# Designing a minibinder against fungal NatC

The surface this binder covers on fungal NatC, an N-terminal methionine N(alpha)-acetyltransferase, comprises a tyrosine-rich helix, neighboring strands and two loops. The binder, a 68-residue miniprotein, lays two helices against it. All structures here are models, and the binding effects estimated from them have not been tested experimentally.

Target sequence: MTDTDAKVVIDENAIVKKDDQTNISYIRYQCEAQLKSLIKLIENDLSEPYSIYTYRYFIHQWPNLCFLAMDGDECVGVIICKLDSHKDRLRGYIAMLAVAKDYRKRRIGSTLVKLAIDEMKANDADEIVLETELTNVGALSLYHRLGFIRDKRLFRYYLNGVDAFRLKLFPKTMTESHRAS

Starting binder: NKKKEKIEELFEQLYEILEKVKKNSSNSEEATKLYFQAVKKQKSSDEGNLESLIEYLEKVLKEFKKYL

Structure prediction before any mutation:
Amino acid sequence: MTDTDAKVVIDENAIVKKDDQTNISYIRYQCEAQLKSLIKLIENDLSEPYSIYTYRYFIHQWPNLCFLAMDGDECVGVIICKLDSHKDRLRGYIAMLAVAKDYRKRRIGSTLVKLAIDEMKANDADEIVLETELTNVGALSLYHRLGFIRDKRLFRYYLNGVDAFRLKLFPKTMTESHRAS
Amino acid sequence: NKKKEKIEELFEQLYEILEKVKKNSSNSEEATKLYFQAVKKQKSSDEGNLESLIEYLEKVLKEFKKYL
Repeated sequence: MTDTDAKVVIDENAIVKKDDQTNISYIRYQCEAQLKSLIKLIENDLSEPYSIYTYRYFIHQWPNLCFLAMDGDECVGVIICKLDSHKDRLRGYIAMLAVAKDYRKRRIGSTLVKLAIDEMKANDADEIVLETELTNVGALSLYHRLGFIRDKRLFRYYLNGVDAFRLKLFPKTMTESHRAS
Repeated sequence: NKKKEKIEELFEQLYEILEKVKKNSSNSEEATKLYFQAVKKQKSSDEGNLESLIEYLEKVLKEFKKYL
């Protein structure tokens, strides 16, 4: 029992949420072996494949802000973030959110974002930002439901000439509102 | 392809220098900002614009070597 409890604690440290209806487990990034799985997910989904050193930049500096959605041993979703100074504020940044095509409409994307928001909020983020294509209705709807507002339109942000929206969330506003009572 | 391999090589060099600068130099904040700008440039690139990305990364690498 004690040995089994210690192994469950190790597994519990990796698993931050389990969705019993979908059998999806949400884990925090643990090791380099998981990096191969998340890259494969991104490449298969026709996402922008980055240099491995781009992923390592985020993950090695902010491993606690990288969450994976797992179906058994298969990575079916990933979020990669950073939390760093921006001027006189602490700014969270969502660098990547990817969900395997066959796993969409199971709220995996919103669950990953909420986990990242909760972690950045717990680390005193003043704001959380991201960029997305203005035509990406699904992403815009997802982030709007989570409290993100449109901060600005970025003209020709992408080299193919497509504009982006910068979306912003203020995580401390809800906490301060609750405590004002 | 050759352009993607070149980009990977450039990011490898940038990353290795960044880690040294973060540990040993007062230029850590500037280097970190430039590295993040390189990452964002990659995020905004597509396969039709990889030459522009390579040129950008080569300029950043030149600046990074000055920090050593």

Each mutant is built from and compared with the incumbent, the best design so far. Mutations are always in the binder.

## 1. K22M+K40N+S44L

Binder Lys22 hydrogen-bonds to target Gln61, Lys40 forms a salt bridge with target Glu131, and Ser44 touches target Tyr158 and Leu159. The mutant is predicted to bind far more weakly and is dropped. It has no reliable pose, but losing both lysines' polar interactions is a plausible cause.

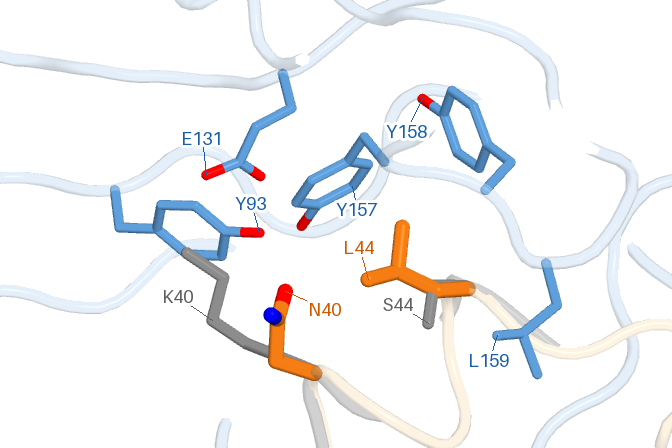
S44L and K40N, overlaid on the earlier pose near target Glu131 and Tyr158, with old side chains gray, new ones orange and target residues blue. In every panel, a dashed line is a polar contact in that particular model; the text goes by what most predictions agree on, which may be fewer bonds.

## 2. E8M+K43M

Binder Glu8 hydrogen-bonds to target Ser51 and the Ile52 backbone, while Lys43 lies against target Tyr50 and bonds to the Ala95 backbone. This pair badly underperforms in silico and is discarded. Its placement is uncertain; neither methionine could reproduce those hydrogen bonds.

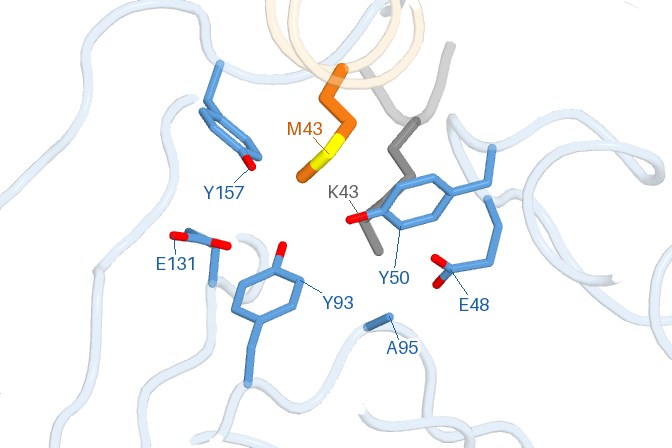
K43M beside target Tyr50 and Ala95.

## 3. E29K+N49H

Binder Glu29 has no stable partner, and Asn49 rests on target Leu159. Predicted binding tightens, so both mutations are kept. Lys29 also lacks a partner, but His49 reaches target Leu159 and Asn160. Its ring may cover this loop better, although the charge reversal could contribute.

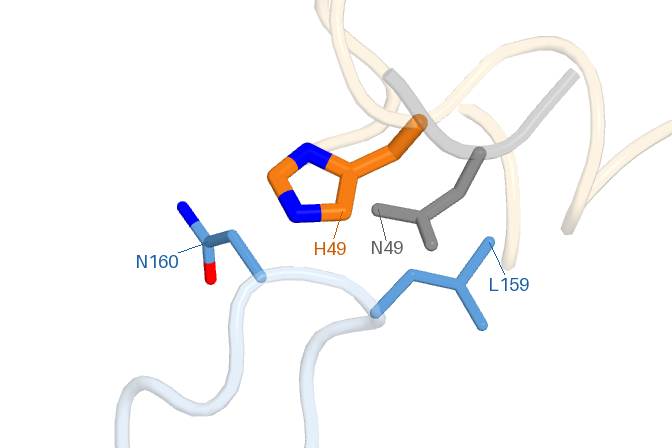
N49H beside target Leu159 and Asn160.

## 4. T32S

Binder Thr32 only grazes target Tyr57 and Asp84. The mutant outperforms in silico and becomes the incumbent. Serine, one methyl group smaller, brushes Tyr57 alone. The gain belongs to this mutation, but the contacts do not explain it.

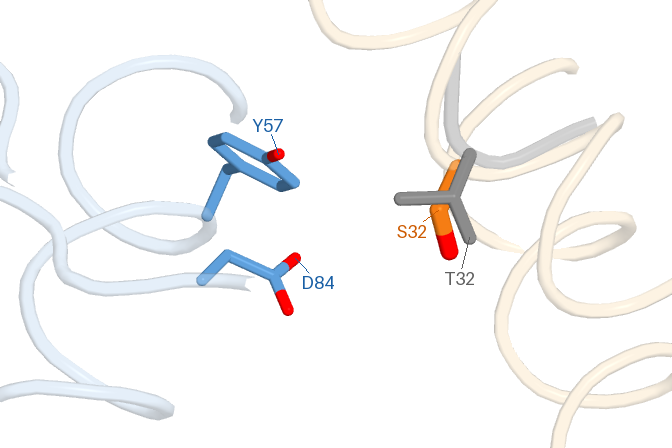
T32S near target Tyr57 and Asp84.

## 5. E8M+E12K+E47P

Binder Glu8 and Glu12 hydrogen-bond to target Ser51 and Tyr53, respectively; Glu47 has no lasting contact. Much weaker binding is predicted, and the incumbent stays. Met8 and Lys12 still touch those partners without bonding to them, while Pro47 skims target Ser47 and Glu48. The lost hydrogen bonds are the likeliest cost.

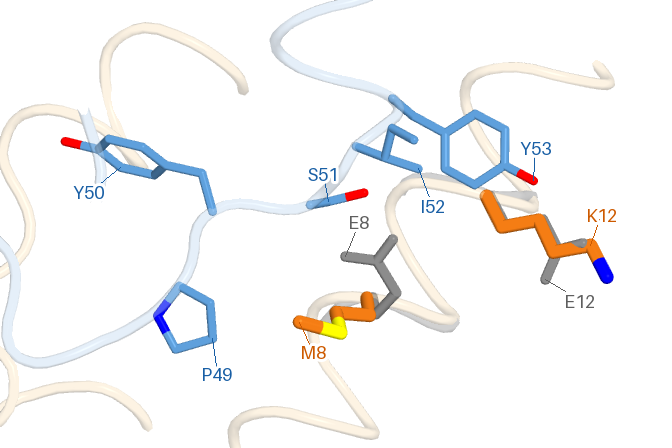
E8M and E12K beside target Ser51 and Tyr53.

## 6. E8F+Q42E+L50F

Binder Glu8 bonds to target Ser51, Gln42 bonds to target Thr54 and the Ser51 backbone, and Leu50 grazes target Pro49. The mutant underperforms heavily in silico and is rejected. No trustworthy pose emerges. Phenylalanine cannot replace Glu8's bond, and glutamate lacks the amide hydrogens Gln42 can donate, so either change could be responsible.

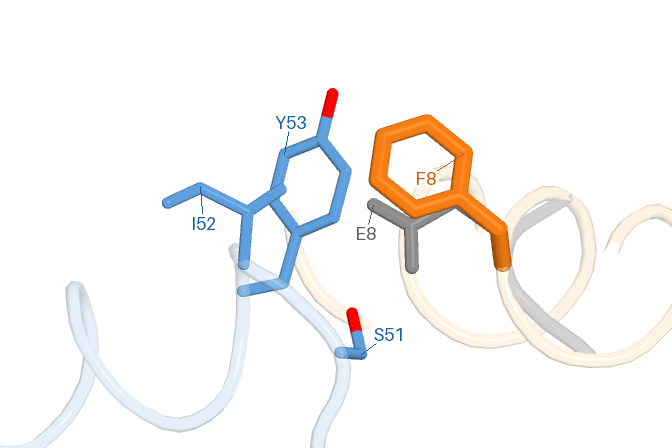
E8F, overlaid on the earlier pose near target Ser51 and Tyr53.

## 7. Y35F

Binder Tyr35 lies against target Tyr57 and hydrogen-bonds to the Tyr53 backbone. Predicted binding is essentially unchanged, and the mutation is not adopted. Phe35 contacts both target tyrosines, suggesting that the hydroxyl is dispensable.

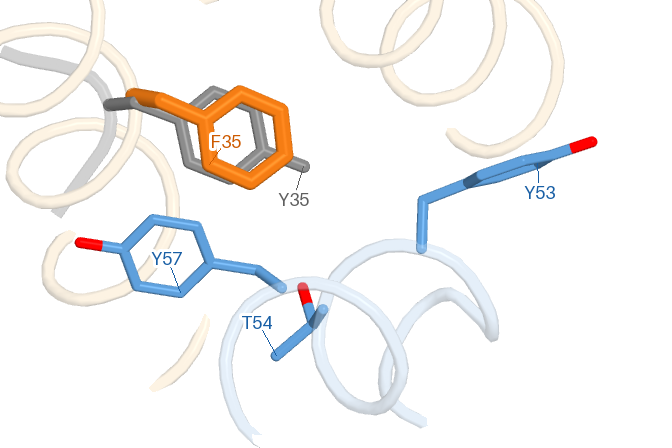
Y35F beside target Tyr53 and Tyr57.

## 8. K41F+S44R+E47P

Binder Lys41 touches target Leu159, Ser44 contacts target Tyr158 and bonds to Glu133, and Glu47 is unengaged. Together the mutations outperform in silico, and all are carried forward. Phe41 meets target Leu159, and Pro47 settles against target Ser47 and Glu48. Arg44 lies along target Tyr157 and Tyr158, bonding to the Tyr157 backbone and, through its own backbone, to Leu159. Fuller coverage of both loops probably helps, though no mutation is isolated.

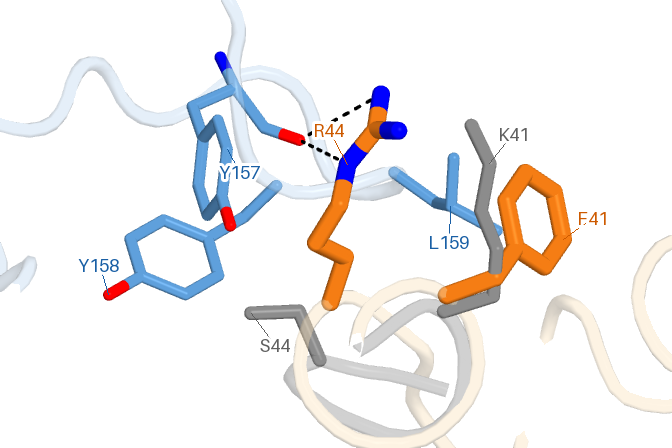
S44R and K41F near target Tyr157, Tyr158 and Leu159, with the old binder overlaid on the new pose.

## 9. F11L+L18R+K43R+L50M

Binder Phe11 contacts target Ser51 and Tyr53, Leu18 target Tyr57, Lys43 target Tyr50 and Ala95, and Leu50 target Glu48. Predicted binding weakens sharply, so none is retained. The pose is unreliable, but removing a ring and placing a charge at a hydrophobic contact could both hurt.

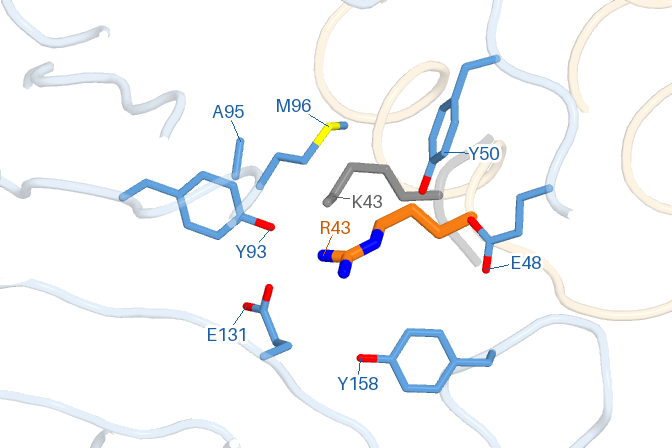
K43R near target Tyr50, Ala95 and Met96.

## 10. E30A+Y35F+V39I+K43M

Binder Glu30 has no steady partner, Tyr35 contacts target Tyr53 and Tyr57, Val39 target Thr54 and Phe58, and Lys43 target Tyr50 and Ala95. This mutant is predicted to bind more tightly and takes over as incumbent.

Ala30 remains unengaged, and Phe35 keeps target Tyr57. Ile39 adds that same ring to its contacts, while Met43 trades a hydrogen bond for packing among target Tyr50, Phe58 and Met96. Better hydrophobic filling is a reasonable explanation, though the credit is shared. K43M's acceptance here casts suspicion on E8M in mutant 2.

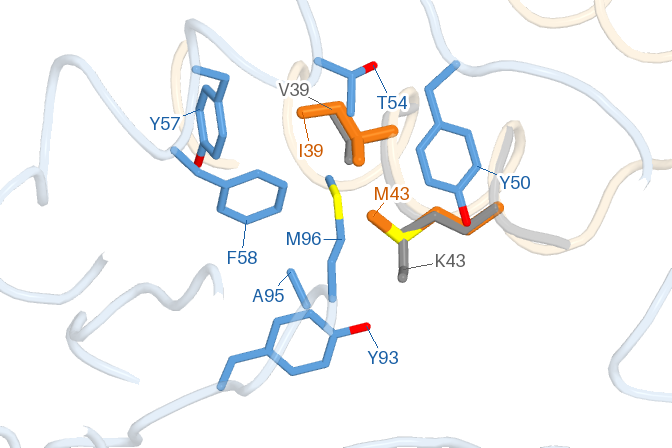
K43M and V39I among target Tyr50, Tyr57, Phe58 and Met96.

## 11. E8V+P47D+H49S

Binder Glu8 bonds to target Ser51, Pro47 rests on target Ser47 and Glu48, and His49 touches target Leu159. The combination underperforms in silico and is set aside. Ser49 keeps its contact, but Val8 loses the bond and Asp47 brings negative charge close to target Glu48. Both changes look unfavorable.

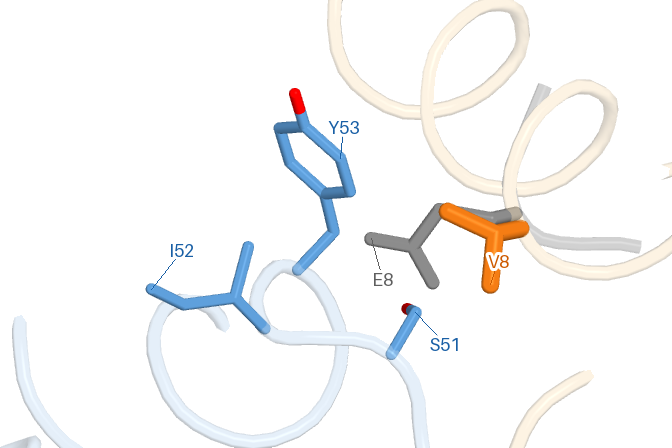
E8V beside target Ser51 and Tyr53.

## 12. R44L

Binder Arg44 lies along target Tyr157 and Tyr158, bonding to the Tyr157 and Leu159 backbones. In silico the result is a tie, so arginine stays. Leu44 preserves the packing and the backbone bond to Leu159, suggesting that the charge is unnecessary. Leucine here is therefore a less likely culprit in mutant 1.

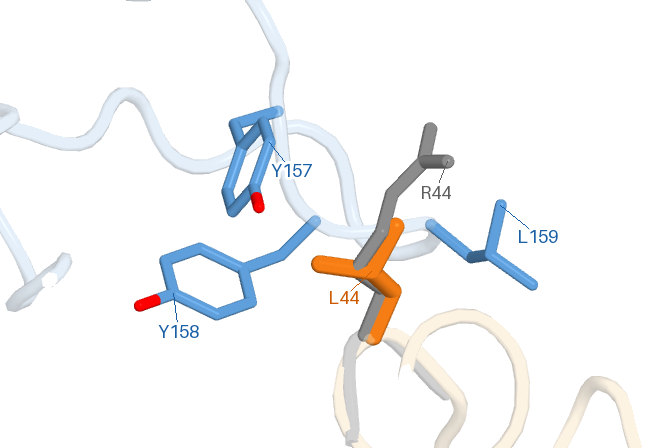
R44L against target Tyr157, Tyr158 and Leu159.

## 13. Y15D+K40H+D46E

Binder Tyr15 contacts target Tyr53, Arg56 and His60, Lys40 pairs with target Glu131, and Asp46 bonds to the target's Asn160 backbone. The mutant is predicted to bind much more weakly and is discarded. Asp15 keeps only Tyr53, His40 exchanges the salt bridge for hydrogen bonds, and Glu46 approaches the like charge of target Glu133. Any of these could contribute.

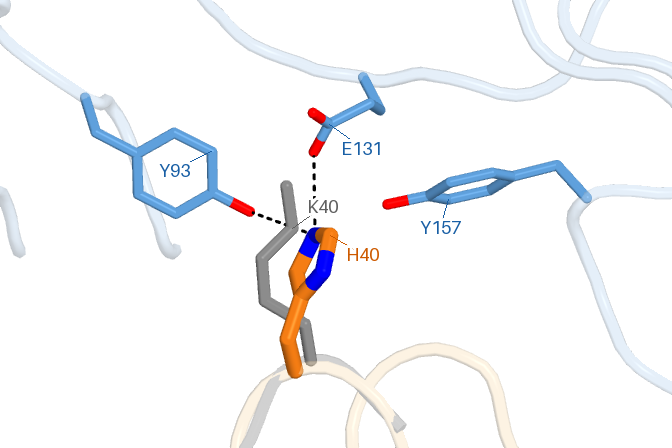
K40H among target Tyr93, Glu131 and Tyr157.

## 14. F41M

Binder Phe41 rests on target Leu159. No meaningful change in binding is predicted, and the incumbent stands. Met41 makes the same contact, so an aromatic ring appears optional.

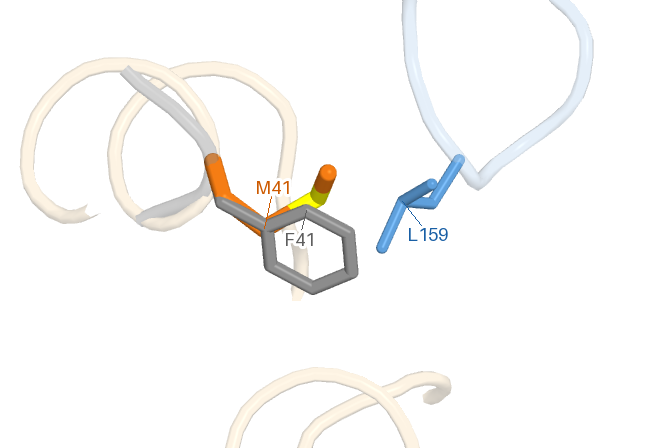
F41M beside target Leu159.

## 15. E8N+K33H+I39Y+S45W

Binder Glu8 bonds to target Ser51 and Lys33 to the target's Ser85 backbone. Ile39 contacts target Thr54, Tyr57 and Phe58, while Ser45 grazes target Leu159. This set underperforms by a wide margin in silico and is dropped. Asn8 and His33 lose their bonds, and Trp45 adds little. Tyr39 reaches target Ala95 and Met96, but binder Phe11, Phe41 and Gln42 each lose an interaction, perhaps because its bulk shifts the binder.

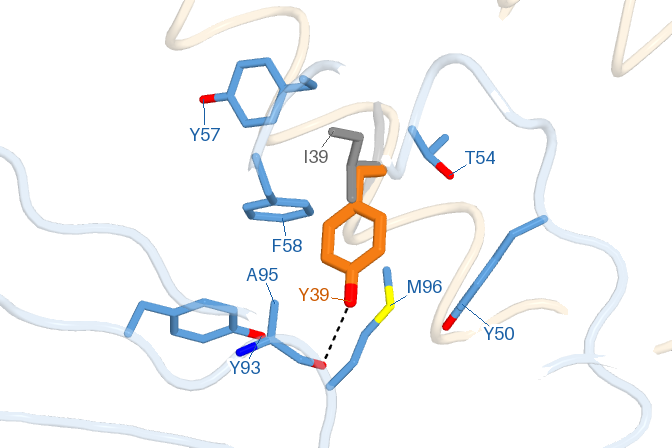
I39Y among target Thr54, Phe58, Ala95 and Met96.

## 16. E8Y+R44Y+H49M

Binder Glu8 bonds to target Ser51, Arg44 lies along target Tyr157 and Tyr158, and His49 touches target Leu159. Predicted binding falls steeply, and the incumbent is retained. Tyr44 gains a bond to target Glu131 and Met49 keeps its contact. Tyr8 spreads over target Ser51, Ile52 and Tyr53 without hydrogen bonding, again hinting that packing cannot replace this glutamate.

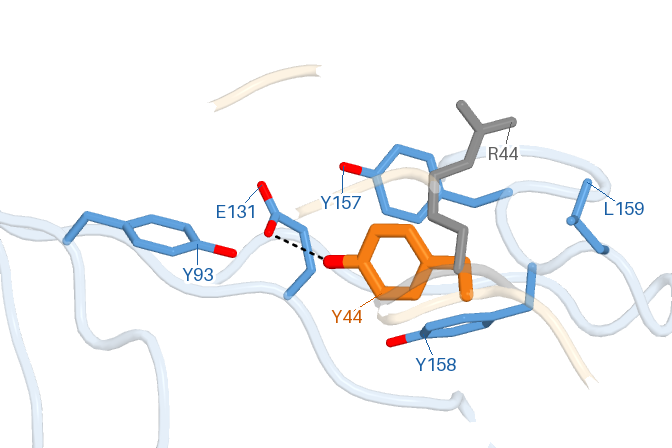
R44Y near target Glu131, Tyr157 and Tyr158.

## What this target wants from a binder

The best design is mutant 10, which has a confidently modeled interface and is predicted to bind far more tightly than the starting binder.

Final binder: NKKKEKIEELFEQLYEILEKVKKNSSNSKAASKLFFQAIKFQMRSDPGHLESLIEYLEKVLKEFKKYL

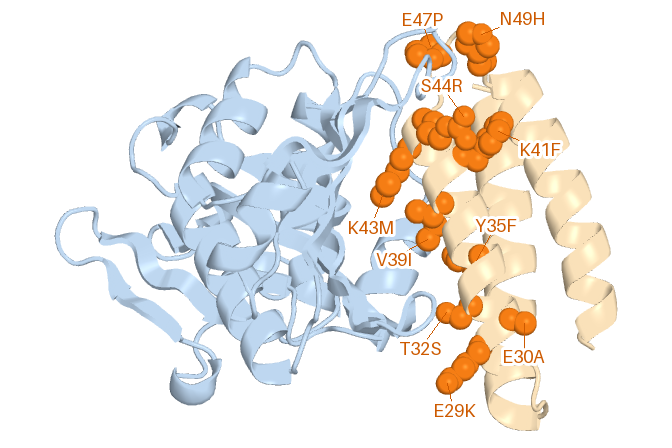
The final complex, with the target pale blue, the binder pale orange and side chains that differ from the start as orange spheres.

The predictions favor a hydrophobic center. Binder Phe11, Tyr15, Leu18, Phe35 and Phe36 cover the target helix around Tyr53, Tyr57 and Phe58, while Ile39 and Met43 extend the packing toward target Tyr50 and Met96. Position 35 accepts phenylalanine or tyrosine, and position 32 prefers serine to threonine.

Around that center, the models favor keeping binder Glu8 with target Ser51, Glu12 with target Tyr53, Gln42 with target Thr54, and Lys40 with target Glu131. Every mutant replacing Glu8 fares worse, although each carries other mutations too.

The target's Tyr157–Asn160 loop appears more permissive, taking phenylalanine or methionine at binder position 41 and arginine or leucine at 44. Binder His49 beside this loop and Pro47 beside target Glu48 both arrive in favorable combinations.

On the evidence of combined mutations, the predictions argue against giving up the polar anchors, putting charges in place of binder Tyr15 or Leu18, crowding position 39, or bringing acidic side chains near target Glu48 and Glu133.